# Fitting a nanobody to a GFA family protein

A tryptophan sits on a beta strand of the target, a GFA family protein from Pseudomonadota, offering its broad ring to a binder. The site also includes a leucine, several acidic residues and a group of tyrosines.

Target sequence: MNGGCLCGYIRYHVSAAVLDAGYCHCRLCQKSSGAPVLAWATVATSAFAYTSGSPAVFHSSATAQREFCPHCGTQLVFRHSREPDWLDFTMASLDEPAQLPPQYHIWIQSRLAWLHLDDTLPQYADSGPDGIYSEINKKVLRR

Starting nanobody: EVQLVESGGGLVQAGGSLRLSCVASGIDPLSVIVAWYRQPPGNERDWVATIFLVGALYADSVKGRFTVSRDNAKNTLYLQMNSLEPEDTATYYCWDRFKDIWGQGTLVTVSS

Folding the sequences together gives this model.
């Protein structure tokens, strides 16, 4: 699978099948993209390579980073420092995104009320690696 | 209130096998993404394996020896550990990634 940013500066290649795919409604995904929800796919870190250009990096927490095109702003990759063996990439940045359907929703507690999706996928209220309500991040900070 | 409960730990000789279980208590199912971690004596928790919707990933130190699986009907995550080595001695924890909850752990001791 191949993908990239809007302006063509960044290209990437995914060399393995995705392990997972889901919707994230968290406030960080909403603010970083300006979209009401982001669709993410998960692959082994070793299966993802930037083939052209270099992303800009924003550290959205002590343990999370978001990678995007410095020229056009397209959101591309999410990495968590505690889960270095896999990453998430934005499904809509794929050249052929329609073949990779999301299978669940996370952070629905911050879903925008005017967004209506009529699927029956599993929903998780306040779950995810972004750390706003994560017990892992709270436990680590205390230790 | 959801709890994760690990079981199946114990003392085993090097080269032996154990199967660990992690059962979610309460009415909520295990999340789509669930993981095994281990904490060797006197050390921090290390990642062992994660099961995703369609696949699994393993730490290099356990690849080919450990297998993670799940039984959705029993709301249970498993870790099959084969060819155990003394370095596998640790307390093993399951972690529900989307609920951000841990079990109490089950101790595995591998003797030489």
């Amino acid at each position: 699978m191949n993908g990239g940013c809007l302006c063509g500066y960044i290209r990437y290649h995914v060399s393995a099948a995705v392990l997972d795919a889901g919707y994230c409604h968290c406030r960080l995904c909403q603010k970083s993209s300006g979209a009401p929800v982001l669709a993410w796919a998960t692959v082994a870190t070793s299966a993802f390579a930037y083939t052209s250009g270099s992303p800009a990096v924003f550290h959205s927490s002590a343990t999370a980073q978001r990678e995007f095109c410095p020229h056009c702003g397209t959101q591309l990759v999410f990495r968590h420092s505690r889960e270095p063996d896999w990453l998430d990439f934005t499904m809509a940045s794929l050249d052929e995104p329609a073949q990779l359907p999301p299978q669940y929703h996370i952070w629905i507690q911050s879903r925008l009320a005017w967004l209506h999706l009529d699927d029956t996928l599993p929903q998780y209220a306040d779950s995810g690696p972004d750390g706003i309500y994560s017990e892992i991040n709270k436990k680590v900070l205390r230790r | 209130e959801v709890q994760l409960v690990e079981s199946g730990g114990g003392l085993v000789q090097a080269g032996g096998s154990l199967r660990l279980s992690c059962v979610a208590s309460g009415i909520d199912p295990l999340s789509v993404i669930v993981a095994w971690y281990r904490q060797p004596p006197g050390n921090e928790r290390d990642w062992v394996a994660t099961i995703f919707l369609v696949g699994a990933l393993y730490a290099d130190s356990v690849k080919g020896r450990f297998t993670v699986s799940r039984d959705n009907a029993k709301n249970t995550l498993y870790l099959q550990m084969n060819s155990l080595e003394p370095e596998d001695t640790a307390t093993y924890y399951c972690w529900d990634r989307f609920k951000d909850i841990w079990g109490q752990g089950t101790l595995v001791t591998v003797s030489s």

All structures and effects on binding here are computed, based on how a prediction model judges the interface, and none is measured. Numbering is sequential along each chain and follows no antibody scheme. Each variant is built on the template, the best design so far.

## CDR2 and the target's strands

Initially, the binder's Trp47, Thr50, Phe52 and Leu57 gather around that tryptophan, Trp86, while the CDR2 backbone hydrogen-bonds to target Leu19.

T50D with G55R, both in CDR2, appears severely detrimental to predicted binding. In the template, binder Thr50 rests against target Trp86, and Gly55 grazes target Leu19. The variant cannot be placed reliably, so its contacts are unknown. Burying a charge beside the ring could be costly, as could crowding the loop with arginine, but the effects cannot be separated. Neither substitution is kept.

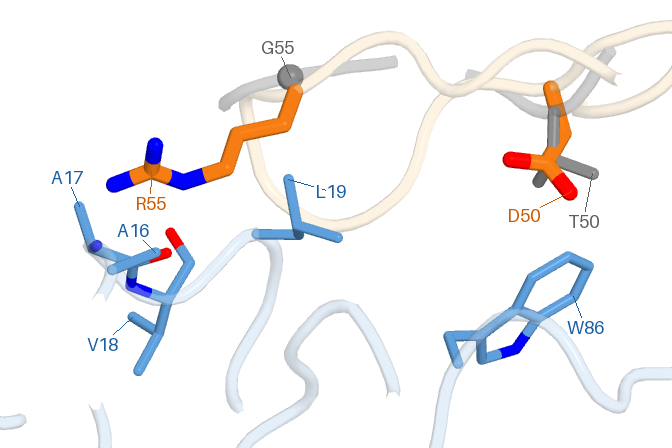
T50D and G55R laid onto the earlier design's pose, with old side chains gray, new ones orange, and target residues including Leu19 and Trp86 blue. The close-ups each come from a single predicted structure, whose polar contacts are dashed; the text follows the consensus of the predictions, so the two can differ.

Should V54L be adopted, the target is predicted to be held more tightly. Both valine and leucine at this CDR2 position lie against target Leu19 and share a backbone hydrogen bond with it. The partners do not change, so a snugger fit by the longer hydrophobic side chain is only an inference. Leu54 joins the template.

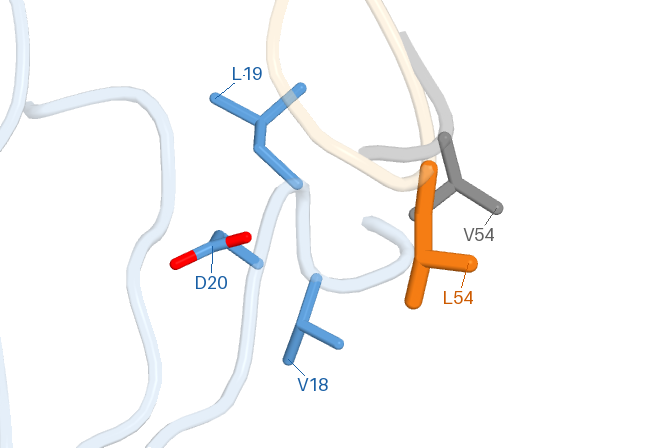
V54L beside target Val18, Leu19 and Asp20.

## Contacts across the three loops

With L53P in CDR2 and R97K in CDR3, computed affinity roughly matches the template's. Proline has no amide hydrogen to donate, and position 53 loses its backbone bond to target Leu19 while trading contact with target Gln103 for Asp20. Lysine preserves the salt bridge to target Glu83 but lets go of Pro129, and binder Ile33 leaves target Asp20. The template stays as it is.

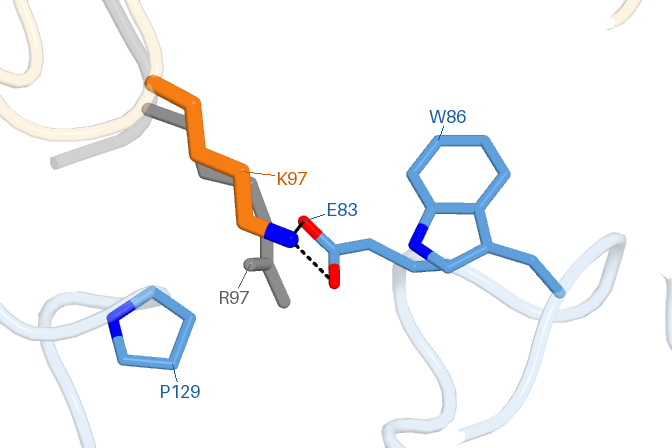
R97K with target Glu83, Trp86 and Pro129.

L30I with V32L, both in CDR1, appears inconsequential for predicted binding. Position 30 makes no lasting contact with either side chain. Binder Leu32 still meets target Tyr104 but lacks valine's backbone hydrogen bond to target Tyr124, from which binder Ser31 also withdraws. Those contacts seem dispensable here, and the pair is not retained.

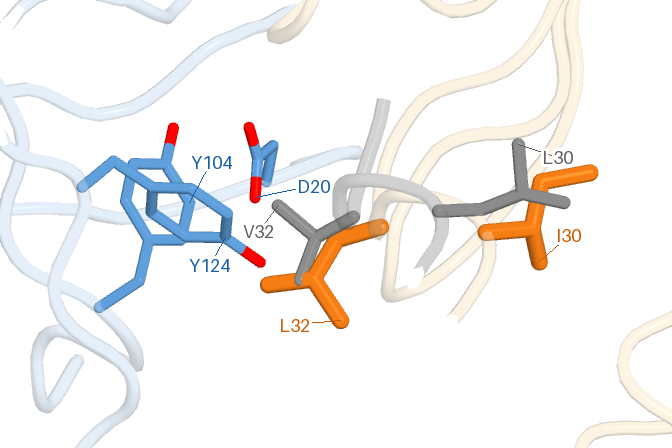
L30I and V32L with target Asp20, Tyr104 and Tyr124.

Should I33V and L54V be adopted, the target is expected to be held about as tightly. The shorter Val33 in CDR1 only brushes target Asp20, where isoleucine sits firmly, and Val54 keeps the contact and backbone bond with target Leu19. The contacts do not explain why undoing the earlier gain costs nothing evident in this pairing. The template keeps Ile33 and Leu54.

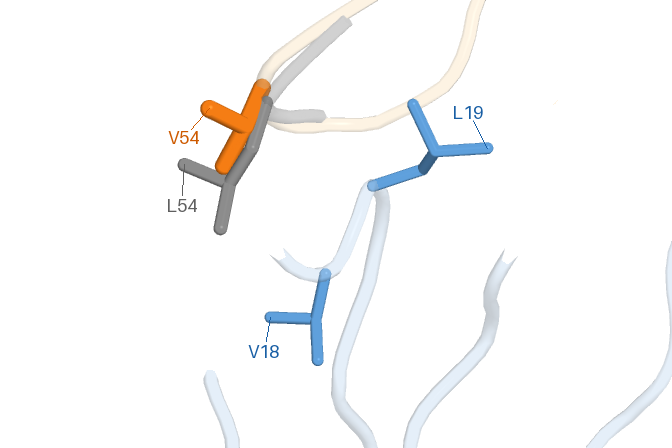
L54V next to target Val18 and Leu19.

With L57I in CDR2, modelled affinity stays level with the template's. Leucine touches target Leu19, Ala44 and Trp86, and isoleucine exchanges Leu19 for Asp85. Binder Ile33 also loses target Asp20. Either hydrophobic shape seems able to cover the tryptophan, and Leu57 remains.

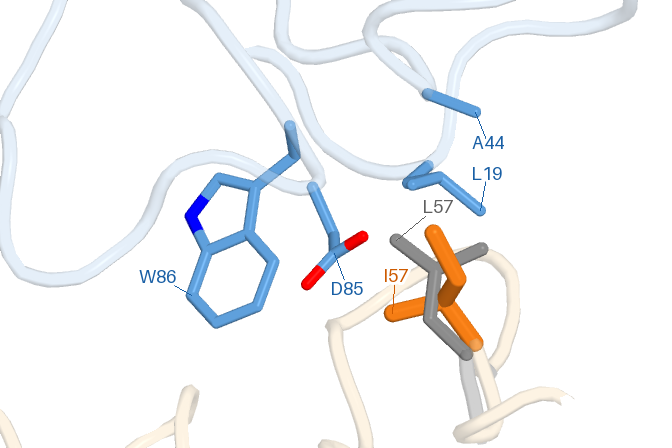
L57I among target Leu19, Ala44, Asp85 and Trp86.

F98Q in CDR3 appears to make little difference to predicted binding. Phenylalanine lies against target Tyr104, Ile106, Tyr124 and Ser127, with a backbone hydrogen bond to the serine. Glutamine instead meets target Gly128 and bonds to it backbone to backbone. Elsewhere, binder Leu53 gains target Tyr104 and binder Arg97 settles against target Glu83, while CDR1 loses links to target Tyr124 and Asp20. The gains may offset the losses, and Phe98 stays.

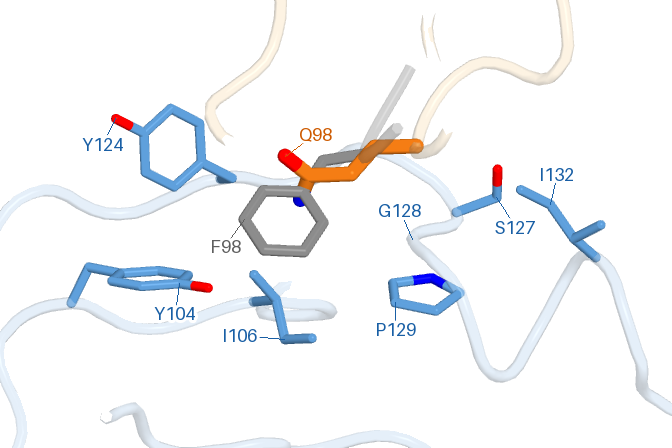
F98Q with target Tyr104, Ile106, Tyr124, Ser127 and Gly128.

Should L53P and A56T be adopted in CDR2, a tighter hold on the target is predicted. Pro53 gives up leucine's backbone bond to target Leu19 and contact with Gln103, leaning instead on target Asp20 and Tyr104. Binder Leu54 also gains target Asp20, although CDR1 loses links to that residue and to target Tyr124. Position 56 only skims target Leu19 before and after.

Proline may stiffen the loop in a useful shape, but it brings no gain when paired with R97K, so neither substitution can take sole credit. Both enter the template.

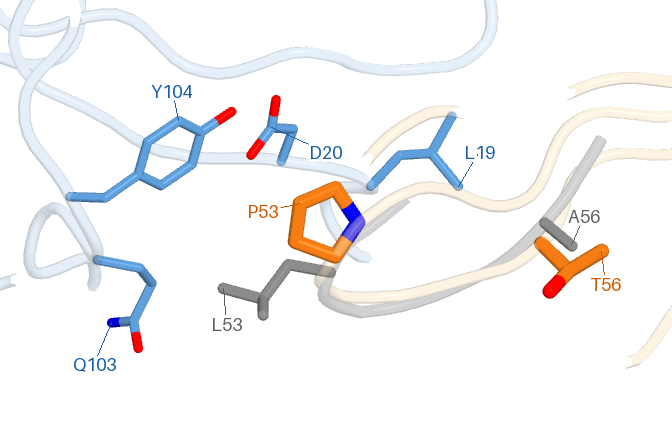
L53P and A56T with target Leu19, Asp20, Gln103 and Tyr104.

## Around the target's tyrosines

With F98Y on the binder, predicted affinity is about unchanged. In this template, the phenylalanine's only steady partner is target Ser127. Tyrosine adds contacts with target Tyr104, Gly128 and Pro129, a hydrogen bond to Tyr104 and a backbone bond to Ser127. Stripping water from polar groups has a cost, which may cancel the benefit of new bonds. The template keeps Phe98.

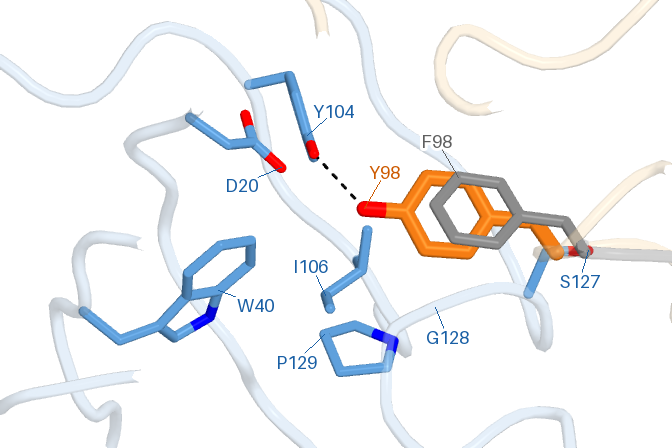
F98Y near target Tyr104, Ser127, Gly128 and Pro129.

V32P in CDR1 appears beneficial to modelled binding. Valine by now makes only glancing contact with target Tyr104 and Tyr124, whereas proline sits against Tyr124. Proline rings pair well with aromatic faces and also restrict the backbone, and either property could help here. Pro32 is carried forward.

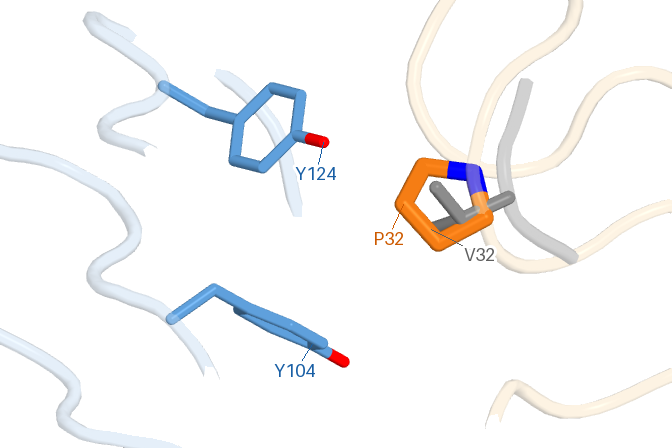
V32P beside target Tyr104 and Tyr124.

## CDR2 beside target Leu19

Should T56I be adopted, the computed hold on the target is much the same. Threonine and isoleucine alike scarcely reach target Leu19, so the added hydrophobic surface probably has little to cover. Thr56 stays.

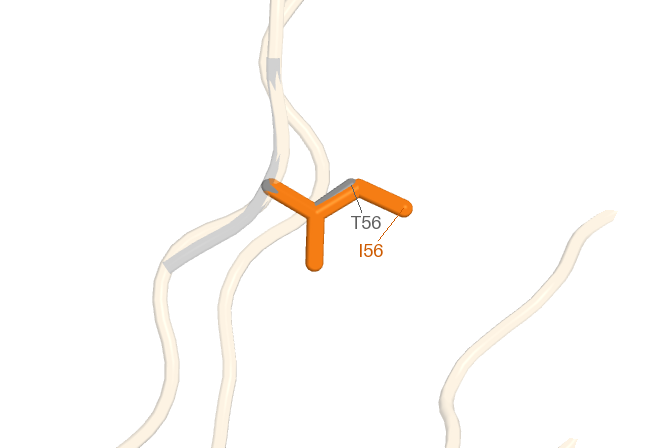
T56I, with no target residue close enough to be drawn.

With G55L on the binder, predicted affinity falls far below the template's. Leucine makes fuller contact with target Leu19 than glycine does, and binder Pro32 gains target Tyr104. However, the binder's Trp47, Thr50 and Phe52 lose target Asp85, Trp86 and Asp20, respectively. A bulky side chain may distort the loop or lever it off the strands, which would also fit the result for the variant containing G55R. Gly55 is retained.

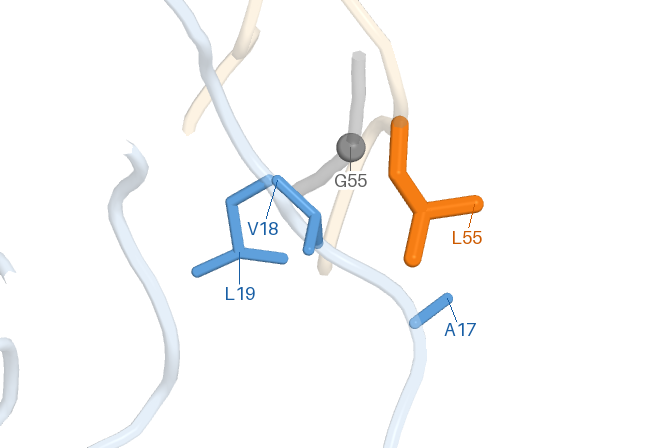
G55L alongside target Ala17, Val18 and Leu19.

## The CDR3 salt bridge and the tip of CDR2

R97F appears detrimental to predicted binding. Arginine forms a salt bridge with target Glu83 and touches Pro129. Phenylalanine touches both, plus target Ile132, but cannot pair with the charge. Binder Trp95 gains target Glu83 and binder Asp100 forms a salt bridge with target Arg82, while binder Leu57 loses target Asp85. The new contacts apparently fail to replace the original charge pair, so Arg97 stays.

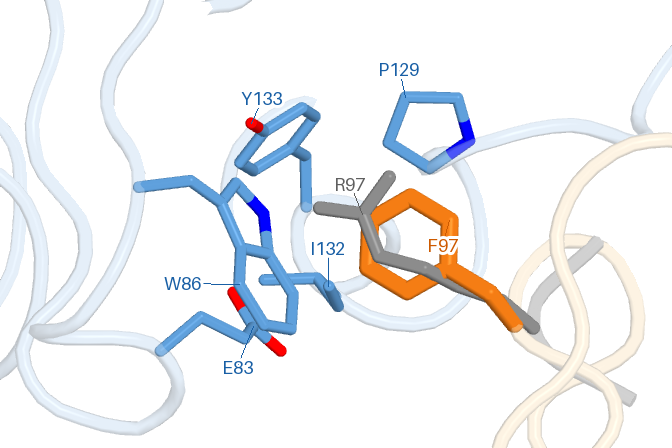
R97F with target Glu83, Trp86, Pro129 and Ile132.

Should R97K be adopted alone, the target is predicted to be held about equally well. Lysine keeps both the salt bridge to target Glu83 and the contact with Pro129. Set beside the phenylalanine result, this suggests that positive charge matters more than arginine's particular shape. The template is unchanged.

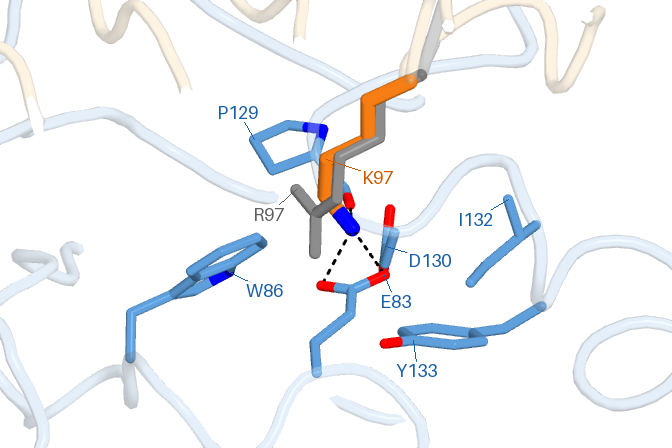
R97K near target Glu83, Pro129 and Ile132.

With L54W and R97K on the binder, modelled affinity drops relative to the template. Tryptophan keeps leucine's contacts with target Val18, Leu19, Asp20 and Gln103, retains the backbone bond and adds target Ala21. Lys97 preserves arginine's partners and adds a backbone bond to target Gly128, while binder Leu57 loses target Asp85. Since R97K alone is neutral, tryptophan is the likelier cause, perhaps because it is too large to sit comfortably. Neither substitution is kept.

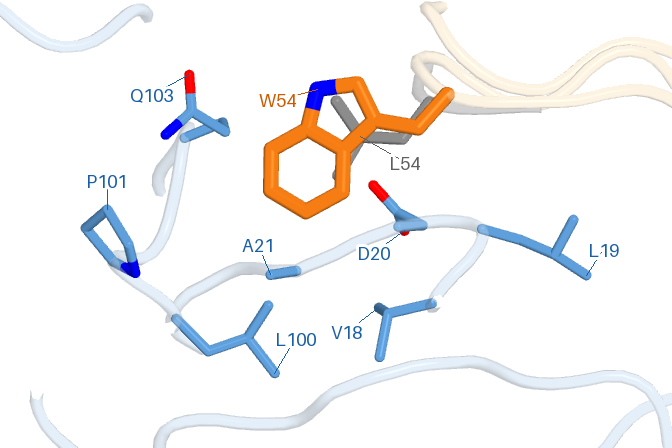
L54W with target Val18, Leu19, Asp20, Ala21 and Gln103.

## The whole interface

The best design carries V32P, L53P, V54L and A56T. It is predicted to bind far better than the starting nanobody, and its interface is modelled with confidence.

Final nanobody: EVQLVESGGGLVQAGGSLRLSCVASGIDPLSPIVAWYRQPPGNERDWVATIFPLGTLYADSVKGRFTVSRDNAKNTLYLQMNSLEPEDTATYYCWDRFKDIWGQGTLVTVSS

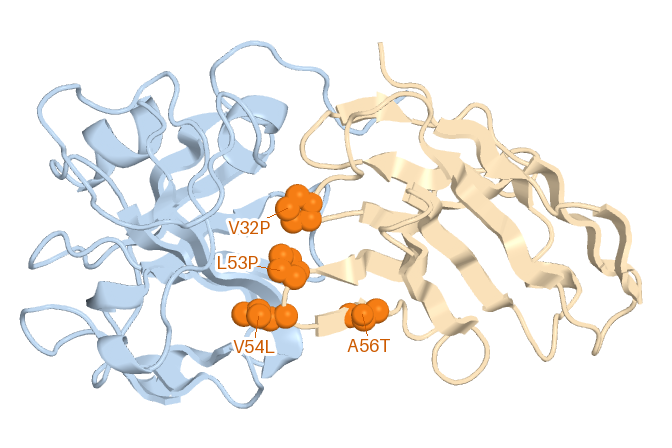
The final complex, with the target pale blue, the binder pale orange and side chains that differ from the start as orange spheres.

The predictions favor a binder that covers target Trp86 and Leu19 with uncharged, largely hydrophobic side chains, here Trp47, Thr50, Phe52 and Leu57. At binder position 54, they favor a medium-sized aliphatic residue such as leucine, its backbone bonded to target Leu19. Glycine is preferred at 55, Pro53 helps in company with Thr56, and Pro32 suits target Tyr124. Position 97 is best served by a positive charge facing target Glu83, whereas 98 tolerates aromatic or polar side chains and 56 accepts threonine or isoleucine.

They disfavor bulk at binder position 55, loss of the charge at 97, probably tryptophan at 54, and possibly an acid at 50. Extra contacts alone earn little, especially when they come at the expense of the cover over target Trp86 or the salt bridge to target Glu83.